User: My target is the bacterial RNA-binding protein KhpA: MKDTLLYILTHIVDHPEAIEIVEQTDNERIIYLLTVAQEDMGKVIGKQGRIIRALRDLVKLMAAKEHTYVDIVLKEDEPIAQPTS
The starting design is an antibody Fv: VH: QVQLVQSGAEVKKPGASVKVSCKAFGYTFTDLQIHWVRQAPGQGLEWVGWIVLYSGRTRYAQKFQGRVTMTRDTSISTAYMELSRLRSDDTAVYYCARRPFIYTGPLSIYWGQGTMVTVSS VL: DIQMTQSPSSVSASVGDRVTIACQASQSISSYLNWYQQRPGKAPQLLIYKASNLGSGVPSRFSGSGSGTDFTLTINSLQPEDFATYYCQQYYSGDITFGGGTKLEIK

Here is the predicted structure of the unmutated complex.
Amino acid sequence: MKDTLLYILTHIVDHPEAIEIVEQTDNERIIYLLTVAQEDMGKVIGKQGRIIRALRDLVKLMAAKEHTYVDIVLKEDEPIAQPTS
Amino acid sequence: QVQLVQSGAEVKKPGASVKVSCKAFGYTFTDLQIHWVRQAPGQGLEWVGWIVLYSGRTRYAQKFQGRVTMTRDTSISTAYMELSRLRSDDTAVYYCARRPFIYTGPLSIYWGQGTMVTVSS
Amino acid sequence: DIQMTQSPSSVSASVGDRVTIACQASQSISSYLNWYQQRPGKAPQLLIYKASNLGSGVPSRFSGSGSGTDFTLTINSLQPEDFATYYCQQYYSGDITFGGGTKLEIK
């Protein structure tokens, strides 16, 4: 499942050098923290989130066959900063 | 342990080609990106290009477009960089460096030992 | 192309000193910056990735900071093995480019 995610990402992004997938395991739950170049964010998310949802659905289906829960979290460059107002 | 072992030093004449190999030990080869970086004697680092081992997709620095070809053979865990129409200013140590796309702890980037390519008349 | 400018080009320091090395990008690169250490006669090694994260096995006396165009590598309490050349490297867009290097020499 992570191999499939990587295969797709390396074919759709312009900057594979910025791809980062940090795997975290928590109680038989796998979380992939995904980073891509800012220029590639739109490609990975897709219009109305269609691409990232399709990626999640595919990987979750593959994980279910192996009795594993998985999630993909797309990490944005700009963390949440609270404005003073 | 991860190890990248590069082919031995080469002496070439101007106009010739050189093909440097980089063999990976101890990891699944295809989940890596291999970068090629060169360093002329006494100079800084210069990026030549990368290859995504899973797909074979490449990107070359503009300076090397048309003269460099990067390939891999997944059956022997080996990446290659071929540089053609060599000039004296191509004299450098050529490094391969592997970058994993997927990792669980802090990032590790491993480098080959370097391959000296000398271009002289 | 994004040009990376390192300063100073060289610095002399003593064991135990604190050293700061600067790297400036010609345009914003967000946090897409790595730092490498190269000891004489050796291949480079990763110190810092994504501006501020320590690479595997890197001592905590190294730290990185910055985002956008201005980045800093800090070495606290220099050790003899830290005398080397340091390079920044961007991977934000275009050709991957390195800074010109900063040579750290023993005083």
How does it sit?

Model: All structures and outcomes here are computed, not measured. Binder residues carry HC or LC for heavy or light chain, unprefixed residues are the target's, and numbering is sequential along each chain.

CDR-H3 pairs its backbone with the target strand at I21 and E23. CDR-H2 covers the helical surface around L6, T10 and P16, and the light chain reaches A18 and E20. Each trial is compared with the parent, the best design so far.

User: What does HC R99Y do? The arginine hydrogen-bonds to the I19 backbone.

Model: It is expected to hurt. No reliable pose emerges, but tyrosine plausibly cannot reproduce that bond.

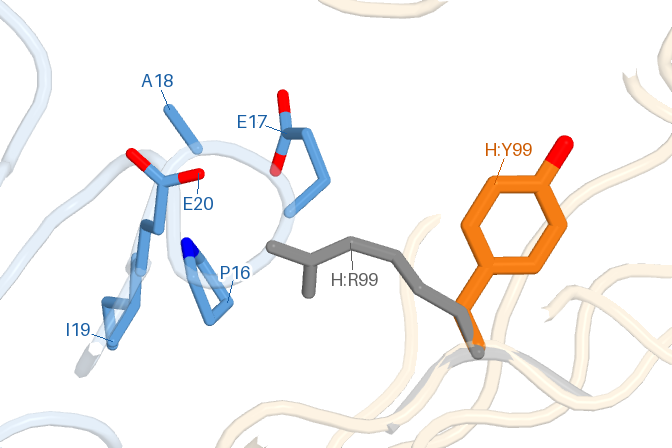
HC R99Y near target P16 through E20, with the old side chain gray, the new one orange and target residues blue. Throughout, dashed lines are the polar contacts of just the one model drawn; the discussion ignores those that don't recur across predictions.

User: And HC F101L? The ring rests against L6, T10, P16 and I19, while its backbone pairs with I21.

Model: This change should hurt. The binding geometry is uncertain, though leucine may be too small for that largely nonpolar patch.

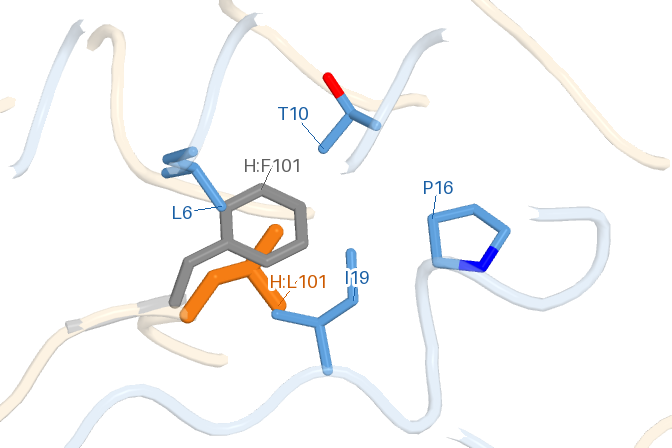
HC F101L with target L6, T10, P16 and I19.

User: What about HC V52Q, where valine touches T10 and P16?

Model: The prediction is that it hurts, with no dependable structure to inspect. A longer, polar side chain probably suits this close contact poorly.

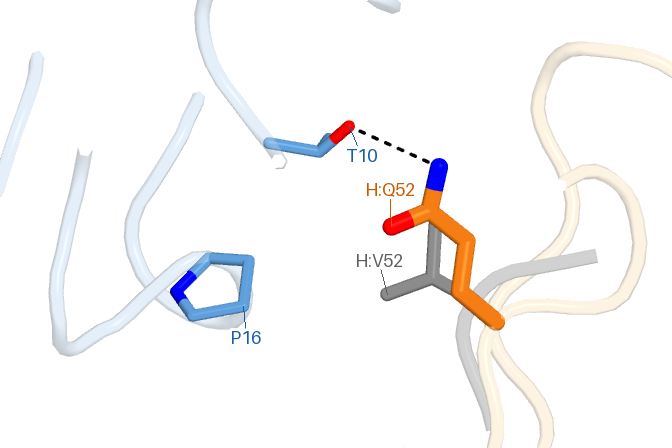
HC V52Q with target T10 and P16.

User: How does HC D31T + HC S55I fare? The aspartate grazes L6, and the serine grazes H11.

Model: The pair is expected to help greatly and becomes the parent. Threonine settles against L6, and isoleucine covers T10, H11 and P16. The binder shifts, with HC W50 losing its hydrogen bond to E17 and HC R57 gaining one to the D14 backbone. Added nonpolar contact is a likely reason, though this trial cannot separate the two changes.

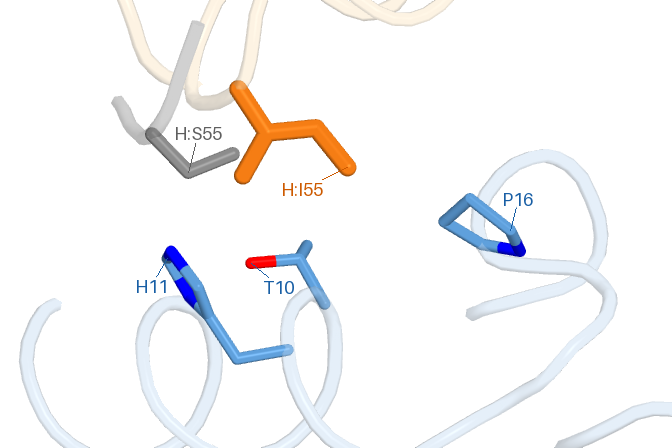
HC S55I with target T10, H11 and P16.

User: HC R57 now bonds to the D14 backbone and leans on P16. What about HC R57H?

Model: That is predicted to hurt. Histidine only brushes P16 and seems too short to keep the bond.

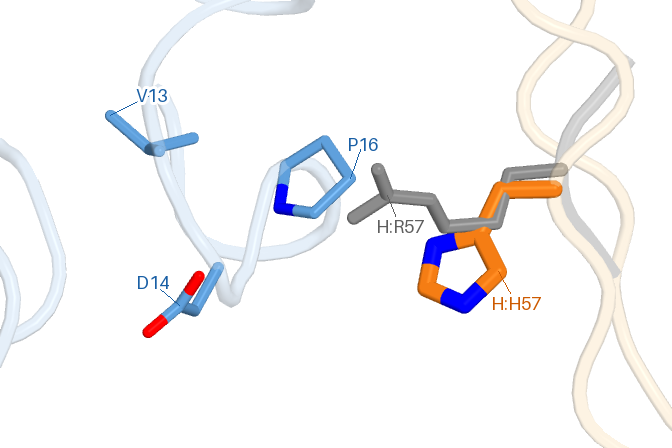
HC R57H with target V13, D14 and P16.

User: And HC F101L + HC I102V? The phenylalanine side chain contacts L6, E17 and I19, and the isoleucine K2, L6 and I21.

Model: Together they are expected to hurt badly. In a shifted pose, valine keeps those partners, while leucine retains L6 and the backbone bond to I21 but loses E17 and I19. Lost bulk probably matters, as the earlier leucine trial suggests, but the valine's share is unknown.

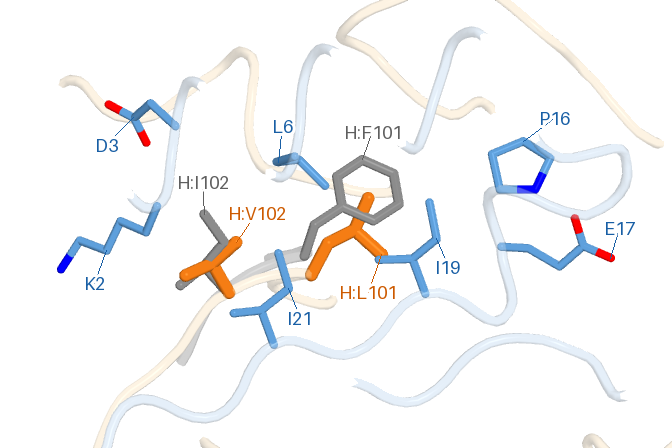
HC F101L + HC I102V with target K2, L6, E17, I19 and I21.

User: What happens with HC I55T, where isoleucine spans T10, H11 and P16?

Model: It should hurt. Threonine holds only H11, and HC T104 loses touch with E23. The larger hydrophobic side chain appears to bridge this patch better.

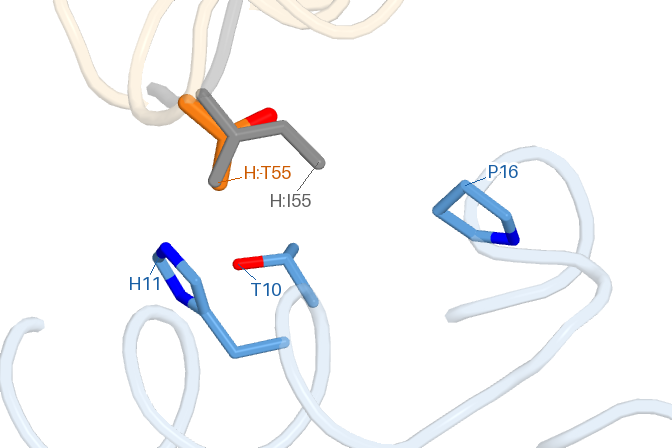
HC I55T with target T10, H11 and P16.

User: What of LC K50R? The lysine forms a salt bridge with E20, close to the like-charged K75.

Model: Predicted binding is about the same, so the parent stays. Arginine lies against E20 without the bridge, and the pose shifts. Gains elsewhere, including a hydrogen bond from HC W50 to E17, may offset the losses.

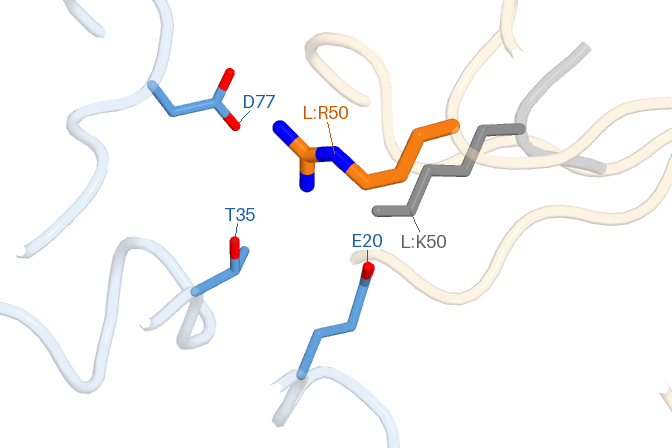
LC K50R with target E20, T35 and D77.

User: And HC V52F? The valine now sits against P16 and E17.

Model: Expect it to hurt a great deal. Phenylalanine meets T10 instead, the binder moves, and HC I55 loses T10 and P16. The ring probably crowds its neighbors; like glutamine, it may be too large here.

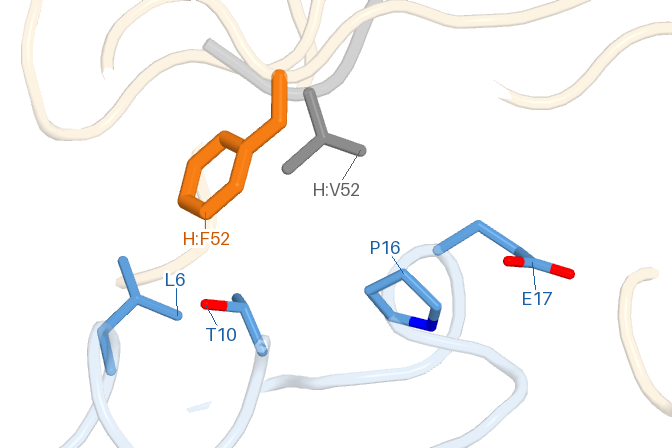
HC V52F with target L6, T10, P16 and E17.

User: How about HC T31K + HC R57F? The threonine touches L6, and the arginine P16 and the D14 backbone.

Model: This pair is predicted to hurt severely, and it yields no trustworthy pose. Phenylalanine cannot make arginine's hydrogen bond, and lysine may sit poorly by L6, so either could be responsible.

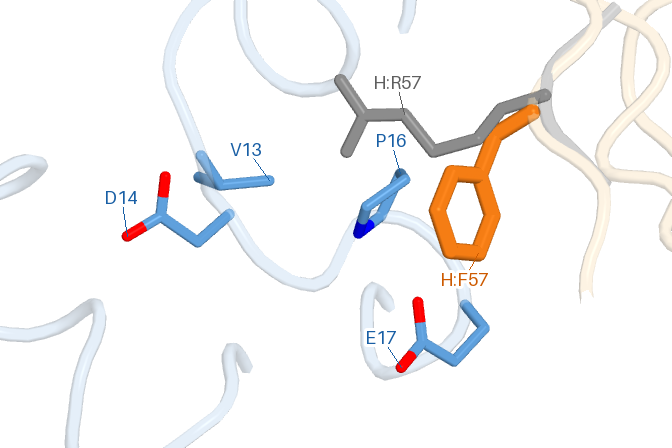
HC R57F, laid onto the parent's pose, with target V13, D14, P16 and E17.

User: What does HC Y54I do? The tyrosine lies on L6 and Y7.

Model: It is expected to help, and this variant becomes the parent. Isoleucine keeps both contacts and adds T10, suggesting that a branched aliphatic side chain fits this helix face better than a flat ring.

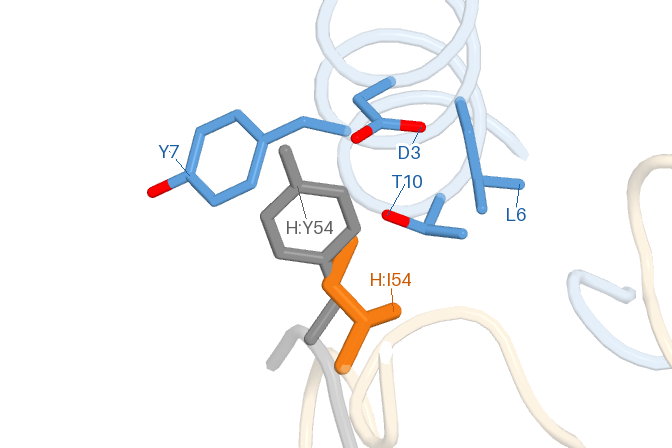
HC Y54I with target D3, L6, Y7 and T10.

User: And HC R99E? The arginine now hydrogen-bonds to the backbones of E17 and I19.

Model: That should hurt badly. There is no reliable structure, but glutamate cannot donate those bonds and would probably be repelled by E17 and E20.

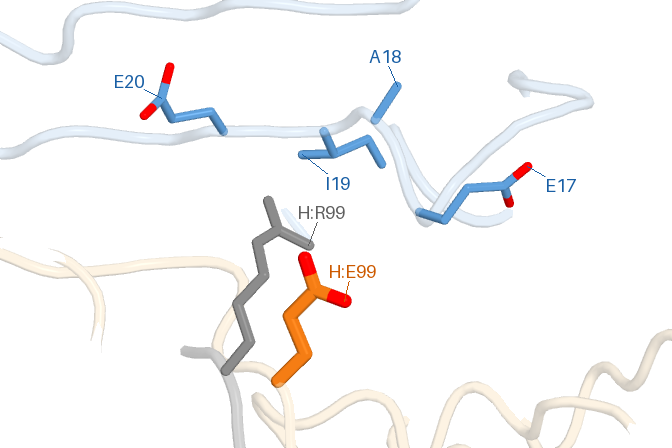
HC R99E with target E17, A18, I19 and E20.

User: What about HC W50R + LC K50R? The tryptophan rests on E17, and the lysine pairs with E20.

Model: The combination is expected to hurt greatly. Both arginines form salt bridges with those respective glutamates, but the pose shifts, HC I55 loses P16 and HC R57 loses its bond to D14. The light-chain arginine also lies near K75. Since LC K50R alone is neutral in an earlier parent, suspicion falls on losing the tryptophan's broad surface.

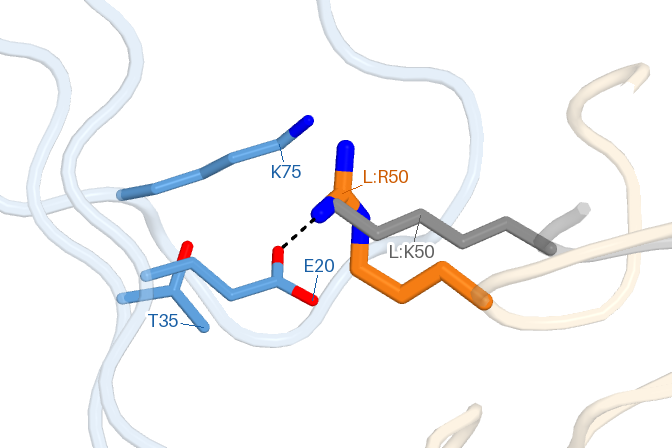
LC K50R with target E20, T35 and K75.

User: How does HC Q33L fare? The glutamine only skims E17.

Model: The prediction is that it helps, making this the new parent. Leucine presses against E17 and HC V52 gains contact with P16, although HC Y103 packs less against E20. Leucine plausibly covers the glutamate's nonpolar stem: a charged residue need not have a charged partner.

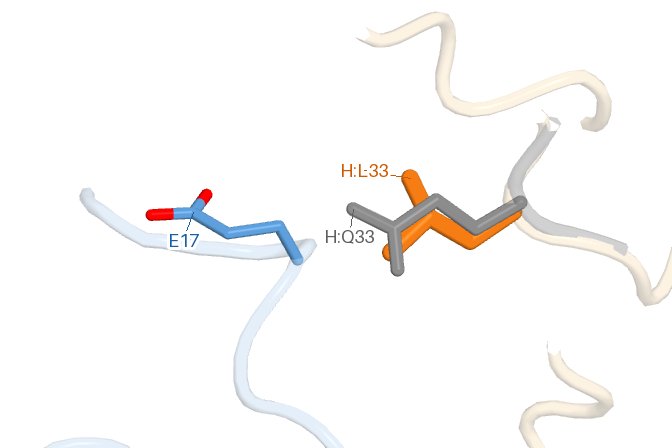
HC Q33L with target E17.

User: And HC T31D + HC I34M? The threonine contacts L6, while the isoleucine has no consistent target contact.

Model: Little difference is expected, and the parent stays. Aspartate just brushes L6, and methionine makes no lasting contact. CDR-H2 gains some packing while HC F101 loses E17, which may balance out.

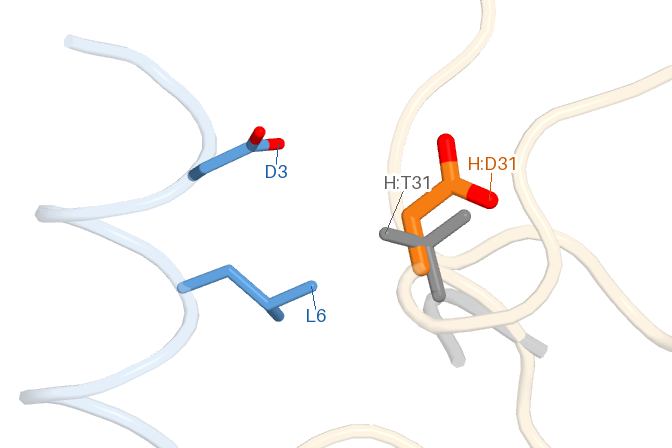
HC T31D with target D3 and L6.

User: What about HC T31D alone, again replacing the threonine against L6?

Model: Predicted binding is essentially unchanged, so threonine is kept. Aspartate still contacts L6, despite the like charge of D3 nearby. This suggests HC S55I supplies most of the earlier paired gain, though the background now differs.

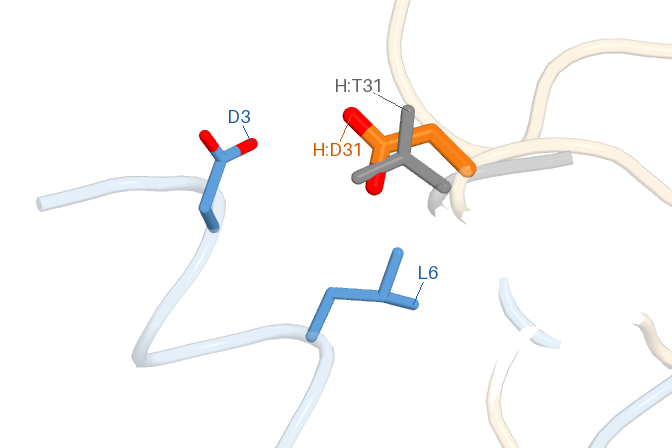
HC T31D alone, with target D3 and L6.

User: Which design is best overall?

Model: The one carrying HC D31T + HC Q33L + HC Y54I + HC S55I: VH: QVQLVQSGAEVKKPGASVKVSCKAFGYTFTTLLIHWVRQAPGQGLEWVGWIVLIIGRTRYAQKFQGRVTMTRDTSISTAYMELSRLRSDDTAVYYCARRPFIYTGPLSIYWGQGTMVTVSS VL: DIQMTQSPSSVSASVGDRVTIACQASQSISSYLNWYQQRPGKAPQLLIYKASNLGSGVPSRFSGSGSGTDFTLTINSLQPEDFATYYCQQYYSGDITFGGGTKLEIK
It is predicted to bind far better than the start, with a confidently modelled interface.

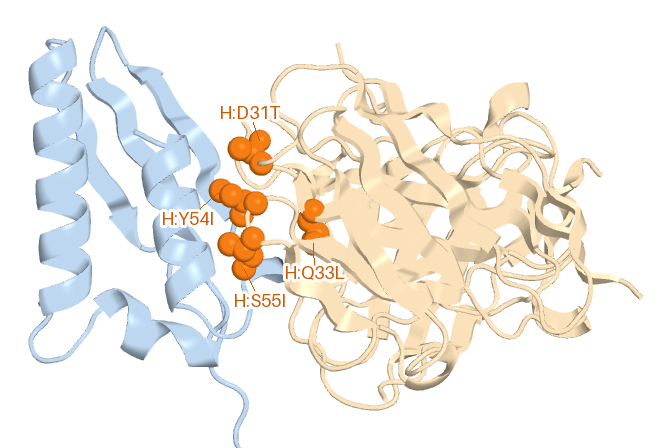
The whole final complex, with the target pale blue, the binder pale orange and side chains that differ from the start as orange spheres.

User: What does this target want from a binder?

Model: The predictions favor a CDR-H3 paired with the strand at I21 and E23 through HC F101 and HC Y103, with bulky hydrophobic side chains at HC F101 and HC I102 beside L6. They favor isoleucines at HC 54 and HC 55 along the helix from L6 to H11, a compact valine at HC 52, and leucine at HC 33 against E17, probably alongside tryptophan at HC 50. Arginines at HC 99 and HC 57 are preferred, plausibly for reaching the target backbone, although HC R57 shows only its P16 contact in the final model.

HC 31 and LC 50 tolerate some variation. The predictions argue against enlarging HC V52, shrinking HC I55 or HC F101, putting an acid at HC 99, or assuming that a new salt bridge repays lost packing.